Antibody replacements against a Metallosphaera zinc ribbon protein

The target is a ChsH2 rubredoxin-like zinc ribbon domain-containing protein from Metallosphaera, possibly just one domain of it.

Target sequence: MESFREGKVPYLHCLNCKRNFFYPRDRCPNCHSSSLEVRVSSGKGKVFSVTEFQGKVYAIIEMEEGFRLYANVLDKVEIGEEVIAVKGDGRPNFKRVSKP

The binder is an antibody Fv that starts as: VH: EVQLQQSGPELVQPGASVKISCKTSGYSFTLYKMHWVKQSHGKSLEWIGGIIVVFDVTSYKQSFKDKATLTVDKSSSTAYMELNSLTSEDSAVYYCATGRGAYWGQGTLVTVSA VL: DILLTQSPAILSVSPGERVSFSCRASQSVEKNLHWFQQRINGSPRLLIEYASKSLSGIPSRFSGSGSGTDFTLTINSVESEDIADYYCQQSMSSPYTFGSGTKLEIK

Computed backbone of the complex, before any changes:
Amino acid sequence: MESFREGKVPYLHCLNCKRNFFYPRDRCPNCHSSSLEVRVSSGKGKVFSVTEFQGKVYAIIEMEEGFRLYANVLDKVEIGEEVIAVKGDGRPNFKRVSKP
Amino acid sequence: EVQLQQSGPELVQPGASVKISCKTSGYSFTLYKMHWVKQSHGKSLEWIGGIIVVFDVTSYKQSFKDKATLTVDKSSSTAYMELNSLTSEDSAVYYCATGRGAYWGQGTLVTVSA
Amino acid sequence: DILLTQSPAILSVSPGERVSFSCRASQSVEKNLHWFQQRINGSPRLLIEYASKSLSGIPSRFSGSGSGTDFTLTINSVESEDIADYYCQQSMSSPYTFGSGTKLEIK
């Protein structure tokens, strides 16, 4: 998906119940309304879960907009660490936020 | 300025197909749903279907599911609707609309004649 | 499908009068109800979204109210340029549906 190569994370916002969700649907999974709006995330999130496989890091990221997604992480991370969306390979990619 | 420019009128024979274009400019094409609406002469508006462009997610009114096909070309910011197996019942003005209905094309008249 | 019933079919009023358009839904659409104007030979024009929210550039004489099943569009002082058909439309449930319209005529 071209948005992910640009480091953008589009999501759906329900204009009826105000919930956000990531995975594409034509109606809200909470209230079933068809009144949906596409928005672009800030890209900020926290690691909800993490798995390493064949030297690569994968995680479920809790985005600050309140939805979760499965993504590549370019750094080693632990649950609860802050991450930010970055340009990548047409899938969601994240890196650890640098420490002050 | 947002513009939705539709292709010109079509005069076709029964059984033919037409493909209506809706070329857009002045807004972020992929961030909005595109909707298609039918208006028969002297009648109300009827929603045909829509597409969430960024995700390529389509939905159709059941009565149009075998009649209409919605596609987009993201590189040219153009939406398309193809109508197949045309009958006199398909004679109408067809609109594209986006921005939750804030922006409409000028309409495309389709006339199906014997 | 959610049926939207508009009444009356025709409103005939004098310039400067207040007019109200009614839209009744066959089941609750909450606030997911929108109002359109269509002048002769024109495309629909969105006036009010989500029952009561006016769009930028819409004259202040237009207002909307209602929730659930009963909705009203009001023009508080009708002008000659307001001659048009007016439609309500719901976005609560697929398929989206429109009312049959109310024609506004100026005496």

The site combines a hydrophobic patch (M1, P10, L12, P24, V38) with polar loop residues, including N16, R25 to R27 and the serines S33 to S35. L15 and E37 also contribute. Binder residues carry VH or VL and are numbered sequentially along each chain; residues without a chain label are the target's.

All structures and binding outcomes here come from computation rather than measurement. Each variant is made from, and compared with, the incumbent, the best design so far.

1. What do VH L31K and VL S91T do together? VH L31 grazes V38 and V40, while VL S91 hydrogen-bonds to S35 through backbone and side chain. Result: Predicted affinity holds about level, and the starting design stays. The lysine only brushes V38, and the threonine, which retains a hydroxyl, keeps the bonds to S35.

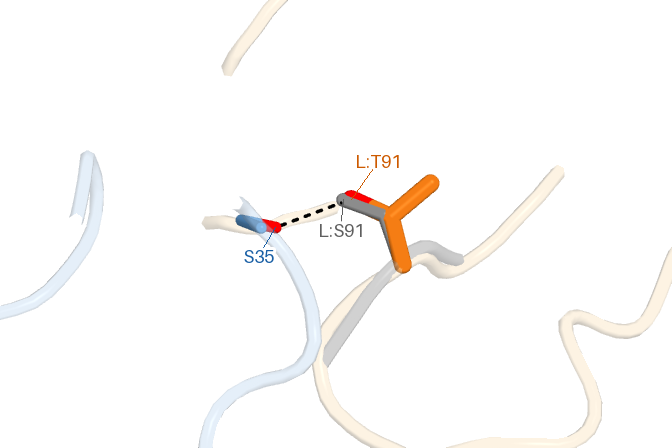
VL S91T is shown beside target S35, with the old side chain gray, the new one orange and target residues blue. Throughout, dashed lines are the polar contacts of just the one model drawn; the discussion ignores those that don't recur across predictions.

2. How does the design respond to VH K33L with VH S59H? VH K33 hydrogen-bonds to the backbone of S34, and VH S59 rests against D26. Result: Predicted affinity falls sharply, and both are discarded. The variant cannot be placed reliably on the target, so its contacts are unknown. Leucine cannot make the lysine's bond, and histidine may crowd D26, but either explanation is a guess.

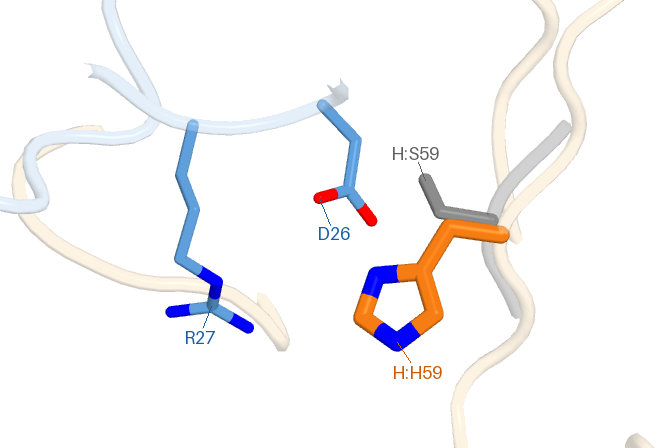
VH S59H is shown near target D26 and R27, with the variant laid onto the earlier design's pose.

3. What comes of VH I52V and VH R100K? VH I52 packs against L12; VH R100 lies against L15 and forms a salt bridge with E37. Result: The pair brings a large fall in predicted affinity and is rejected. Again no trustworthy binding arrangement emerges. Both replacements keep the general chemistry but shorten the side chain, so reach may matter at one or both positions.

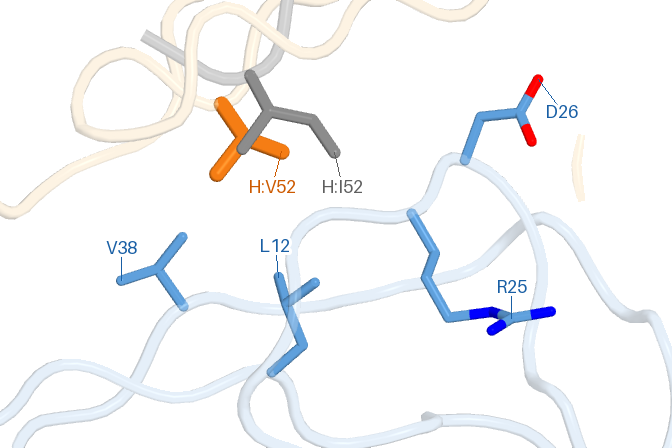
VH I52V is shown with target L12, R25, D26 and V38.

4. What happens with VH V57Y, VL Y50S and VL Y96R? VH V57 touches D26, VL Y50 lies on L15, and VL Y96 packs against S34 and bonds to its backbone. Result: Predicted affinity rises, making this the incumbent. VH Y57 spreads across P24, R25 and D26, VL R96 keeps the bond to S34, and VL S50 makes no lasting contact. Elsewhere, VL S91 gains a backbone bond with S34 and VL S94 meets R27. The tyrosine's wider coverage plausibly helps, though the replacements cannot be judged separately.

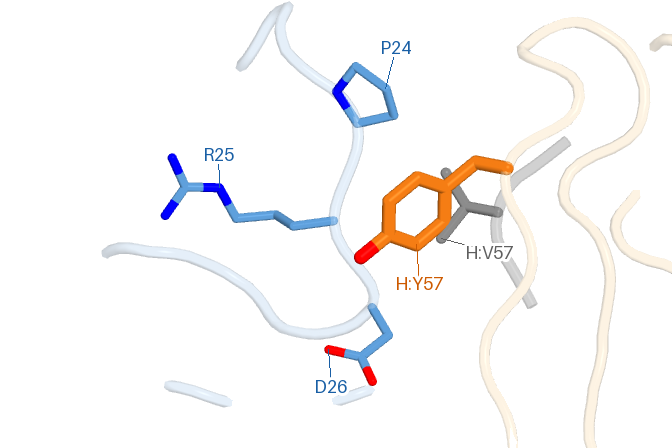
VH V57Y is shown with target P24, R25 and D26.

5. What does VL S50F do alone? The serine, in CDR-L2, has no steady partner on the target. Result: Predicted affinity rises, and the replacement is carried forward. The phenylalanine packs against L15 and S35, while VL N32 and VL S91 gain hydrogen bonds to S33. A ring probably covers the greasy L15 side chain as serine cannot, and may help seat the serine loop.

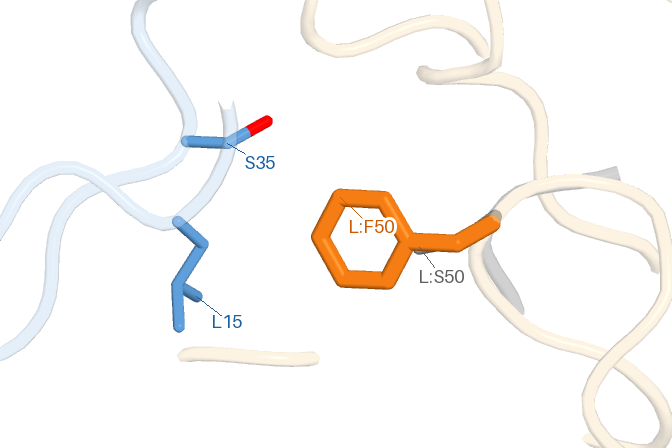
VL S50F is shown with target L15 and S35.

6. How do VH L31I and VH F55Y fare? VH L31 skims V38 and V40, and VH F55, in CDR-H2, sits against M1, P10 and P24. Result: Predicted affinity falls steeply, so the incumbent stands. VH I31 packs against V38; VH Y55 keeps the ring's contacts, adds L12 and bonds to the backbones of P10 and F22. These gains do not explain the loss, although burying a hydroxyl in a hydrophobic patch may cost more than its bonds repay.

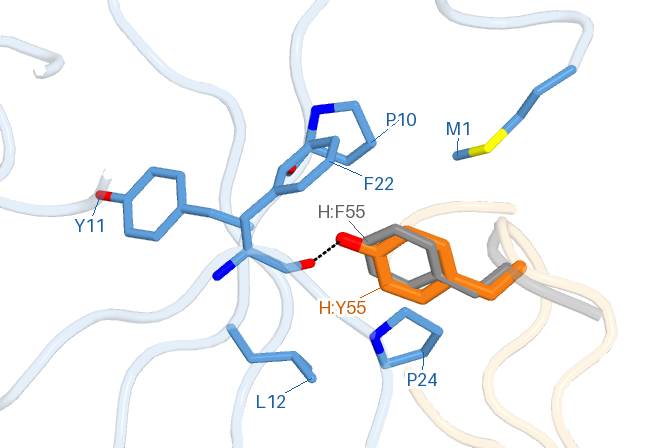
VH F55Y is shown among target M1, P10, Y11, L12, F22 and P24.

7. What follows from VL M92L and VL S94Y, both in CDR-L3? VL M92 lies against S33, while VL S94 hydrogen-bonds to D26 and touches R27. Result: Neither is kept, as predicted affinity falls. VL L92 retains S33 and adds a backbone bond with S34; VL Y94 rests on D26 and S34, giving up the bond to D26 and the R27 contact. VH K33 gains a bond to S34, and VL S91 loses its bond to S33. The tyrosine may be too bulky here, but the leucine could also be responsible.

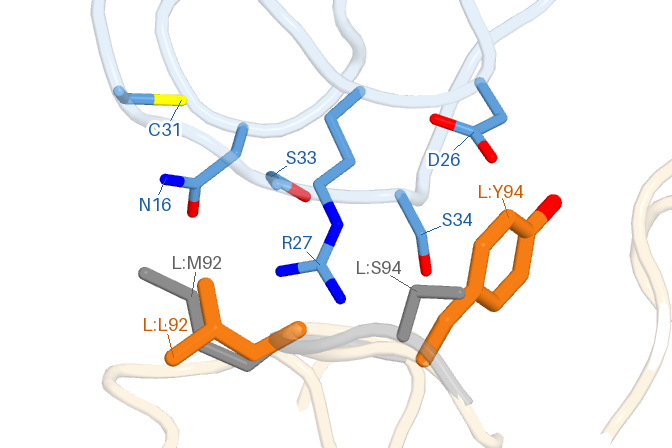
VL M92L and VL S94Y are shown with target N16, D26, R27, C31, S33 and S34.

8. What is the effect of VH R100T with VL F50S? Both old residues pack against L15; VH R100 also pairs with E37, and VL F50 touches S35. Result: A large fall in predicted affinity leaves the incumbent in place. Neither small side chain holds on to the target. VL M92 gains a backbone bond with S34, while VL S91 loses its bond to S33. VL F50S undoes the gain of variant 5, and losing the arginine's packing and salt bridge likely deepens the drop.

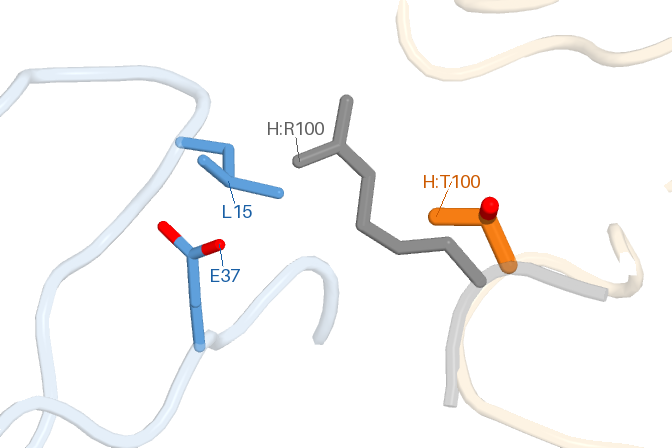
VH R100T is shown with target L15 and E37.

9. What does VH L31I do by itself? The leucine, in CDR-H1, makes only glancing contact with V38 and V40. Result: Predicted affinity falls, and leucine stays. The isoleucine packs more closely against V38, so contacts offer no explanation; branching next to the backbone may suit this loop poorly. The drop is smaller than in variant 6, suggesting that VH F55Y adds a cost of its own.

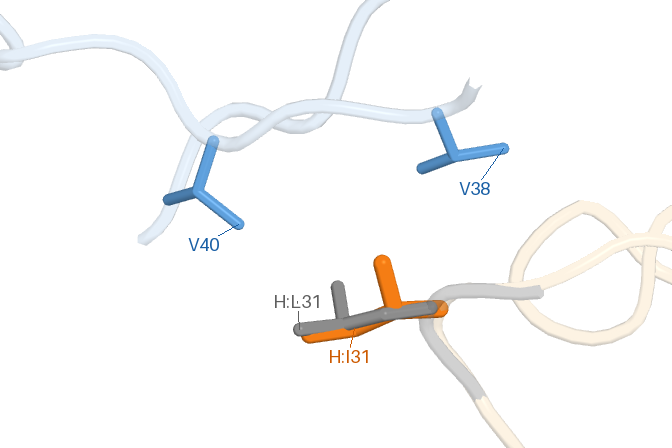
VH L31I is shown with target V38 and V40.

10. How does the combination of VH L31G, VH F55L and VL S91T perform? VH L31 brushes V38 and V40, VH F55 contacts M1, P10 and P24, and VL S91 bonds to S33, S34 and S35. Result: The set is dropped because predicted affinity falls. VH G31 hardly reaches V38, and VH V54 loses its contact there. VH L55 keeps the ring's partners and adds L12, while VL T91 keeps its bonds and packs against S35. Thinner coverage of V38, or the missing ring, may account for the loss.

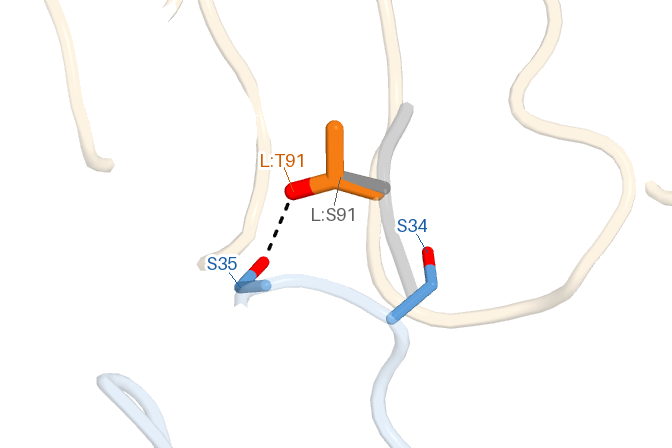
VL S91T is shown with target S34 and S35.

11. What about VH L31F with VL S91D? VH L31 sits loosely by V38 and V40, and VL S91 bonds along S33 to S35. Result: Predicted affinity falls, leaving the incumbent unchanged. VH F31 packs against both valines. VL D91 still bonds to S34 and S35 but no longer to S33, and VL R96 loses its bond to S34. A charge inside this hydrogen-bond network may be disruptive, though the phenylalanine's share is unknown.

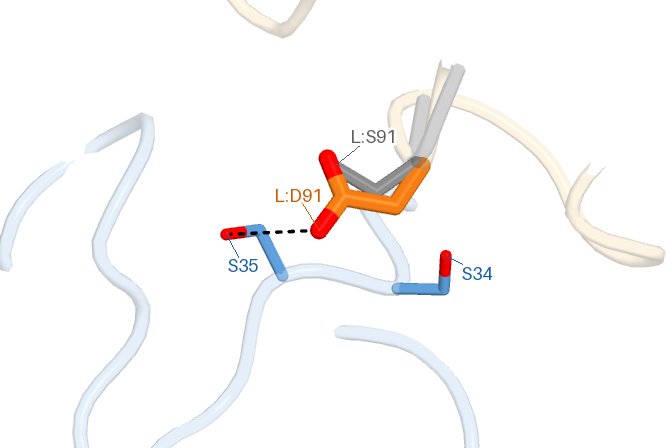
VL S91D is shown with target S34 and S35.

12. What do VL S91T and VL S94I bring? VL S91 bonds to the serine loop, while VL S94 bonds to D26 and touches R27. Result: Predicted affinity rises, and both join the incumbent. VL T91 keeps the bonds to S34 and S35, though not S33. VL I94 gives up the bond to D26 and packs against R27 and S34, and VL M92 gains a backbone bond with S34. Variant 1, which includes the threonine, is neutral, so the isoleucine's compact packing is the likelier cause, though it is not tested alone.

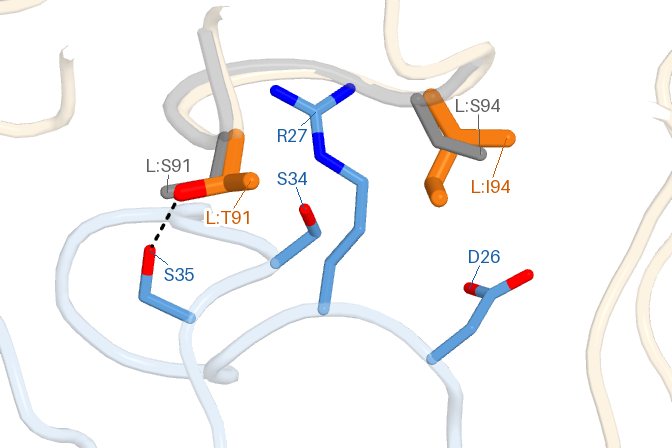
VL S91T and VL S94I are shown with target D26, R27, S34 and S35.

13. How does VL N32Q fare? This CDR-L1 asparagine hydrogen-bonds to N16, S33 and S35 and also packs against N16. Result: Asparagine is retained, since predicted affinity falls. The glutamine keeps N16 and S35 but misses S33, while VH K33 gains a bond to the S34 backbone. The extra methylene probably carries the amide past the spot where it serves all its partners.

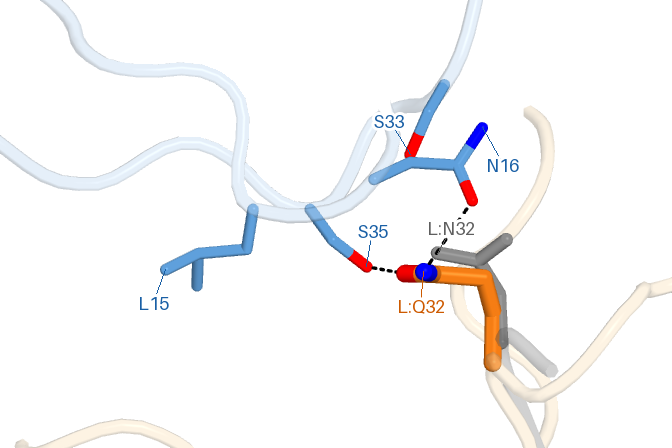
VL N32Q is shown with target L15, N16, S33 and S35.

14. What happens when VH K33L is paired with VH G99N? VH K33 now only grazes S34 and L36, and VH G99, in CDR-H3, has no stable contact. Result: Predicted affinity rises, and the variant becomes the incumbent. VH L33 packs along L36, E37 and V38, VH N99 lightly touches L36 and E37, and VH L31 settles onto V38. Leucine plausibly suits this largely hydrophobic strand better than a loosely engaged lysine. The loss in variant 2 may therefore reflect VH S59H or the different surrounding residues.

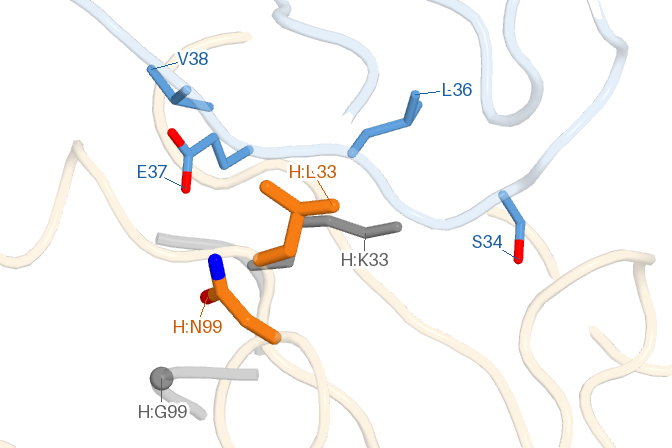
VH K33L and VH G99N are shown with target S34, L36, E37 and V38.

15. What do VH L33M and VH F55I do? VH L33 covers L36, E37 and V38, while VH F55 covers M1, P10, L12 and P24. Result: Predicted affinity falls a long way, and both are rejected. VH M33 retains only L36, VH I55 retains only M1 and P24, and VH L31 slips off V38. Both new residues are hydrophobic, so poorer shape is the probable cause.

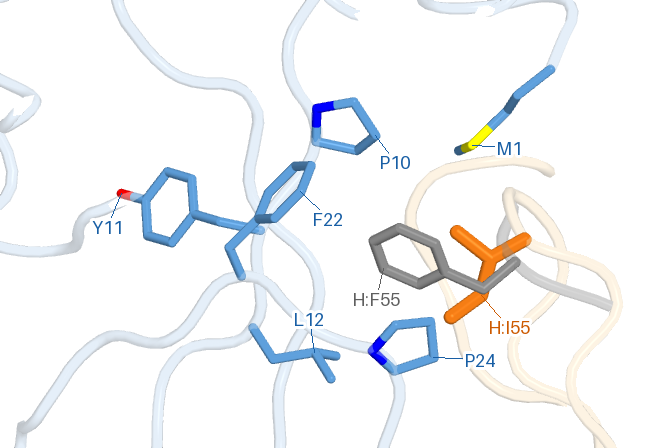
VH F55I is shown among target M1, P10, Y11, L12, F22 and P24.

16. What comes of VH L31I, VH F55I and VL E30W? VH L31 packs against V38, VH F55 sits on M1, P10, L12 and P24, and VL E30 hydrogen-bonds to N16. Result: The incumbent stays, as predicted affinity falls heavily. VH I31 scarcely meets V38, VH I55 again misses P10 and L12, and VL W30 merely brushes N16 and C31. VH L33 loses L36 and VL R96 its bond to S34. New bonds from VH N99 to L36 and VL S93 to R27 apparently cannot offset these losses.

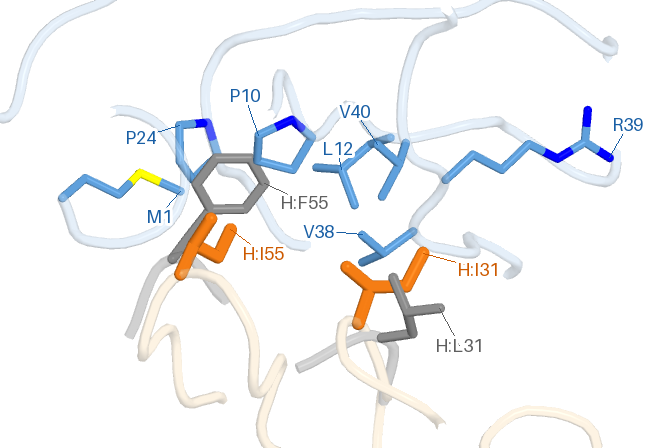
VH F55I and VH L31I are shown with target M1, P10, L12, P24, V38, R39 and V40.

The best design overall is variant 14: VH: EVQLQQSGPELVQPGASVKISCKTSGYSFTLYLMHWVKQSHGKSLEWIGGIIVVFDYTSYKQSFKDKATLTVDKSSSTAYMELNSLTSEDSAVYYCATNRGAYWGQGTLVTVSA VL: DILLTQSPAILSVSPGERVSFSCRASQSVEKNLHWFQQRINGSPRLLIEFASKSLSGIPSRFSGSGSGTDFTLTINSVESEDIADYYCQQTMSIPRTFGSGTKLEIK

It differs from the start by VH K33L, V57Y and G99N and VL Y50F, S91T, S94I and Y96R. Its predicted affinity is far higher, and its interface is modelled with confidence.

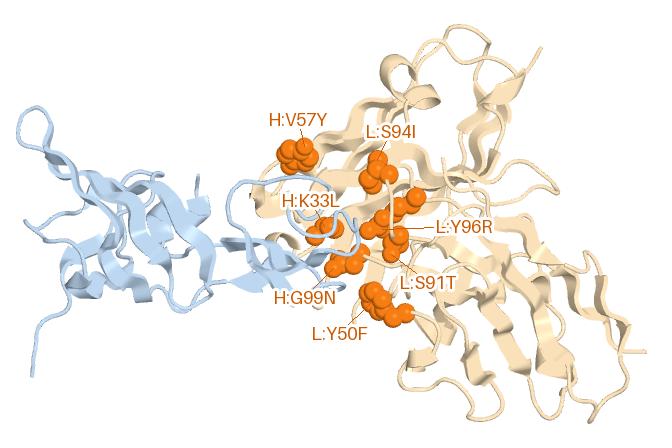
The whole final complex is shown with the target pale blue, the binder pale orange and side chains that differ from the start as orange spheres.

What does this target want from a binder? On the hydrophobic patch and adjoining strand, the predictions favor phenylalanine at VH 55 and leucine at VH 31 and VH 33, supported by VH I52 and VH V54. They favor tyrosine at VH 57 across P24 to D26, and a ring at VL 50 with arginine at VH 100 over L15. The arginine's salt bridge to E37 is absent from the final model, so its packing may matter more.

Around N16 and the serine loop, the predictions favor well-placed hydrogen bonds from VL E30, VL N32, VL R96, a small hydroxyl residue at VL 91 and the CDR-L3 backbone, with compact isoleucine packing at VL 94.

They disfavor isoleucine at VH 31, glutamine at VL 32 and serine at VL 50. On weaker evidence from combined replacements, they also argue against changing VH F55, shortening VH I52 or VH R100, adding bulk at VH 59 or VL 94, and putting a charge at VL 91. VL K53 remains close to the like-charged K18, a possible repulsion that no variant tests.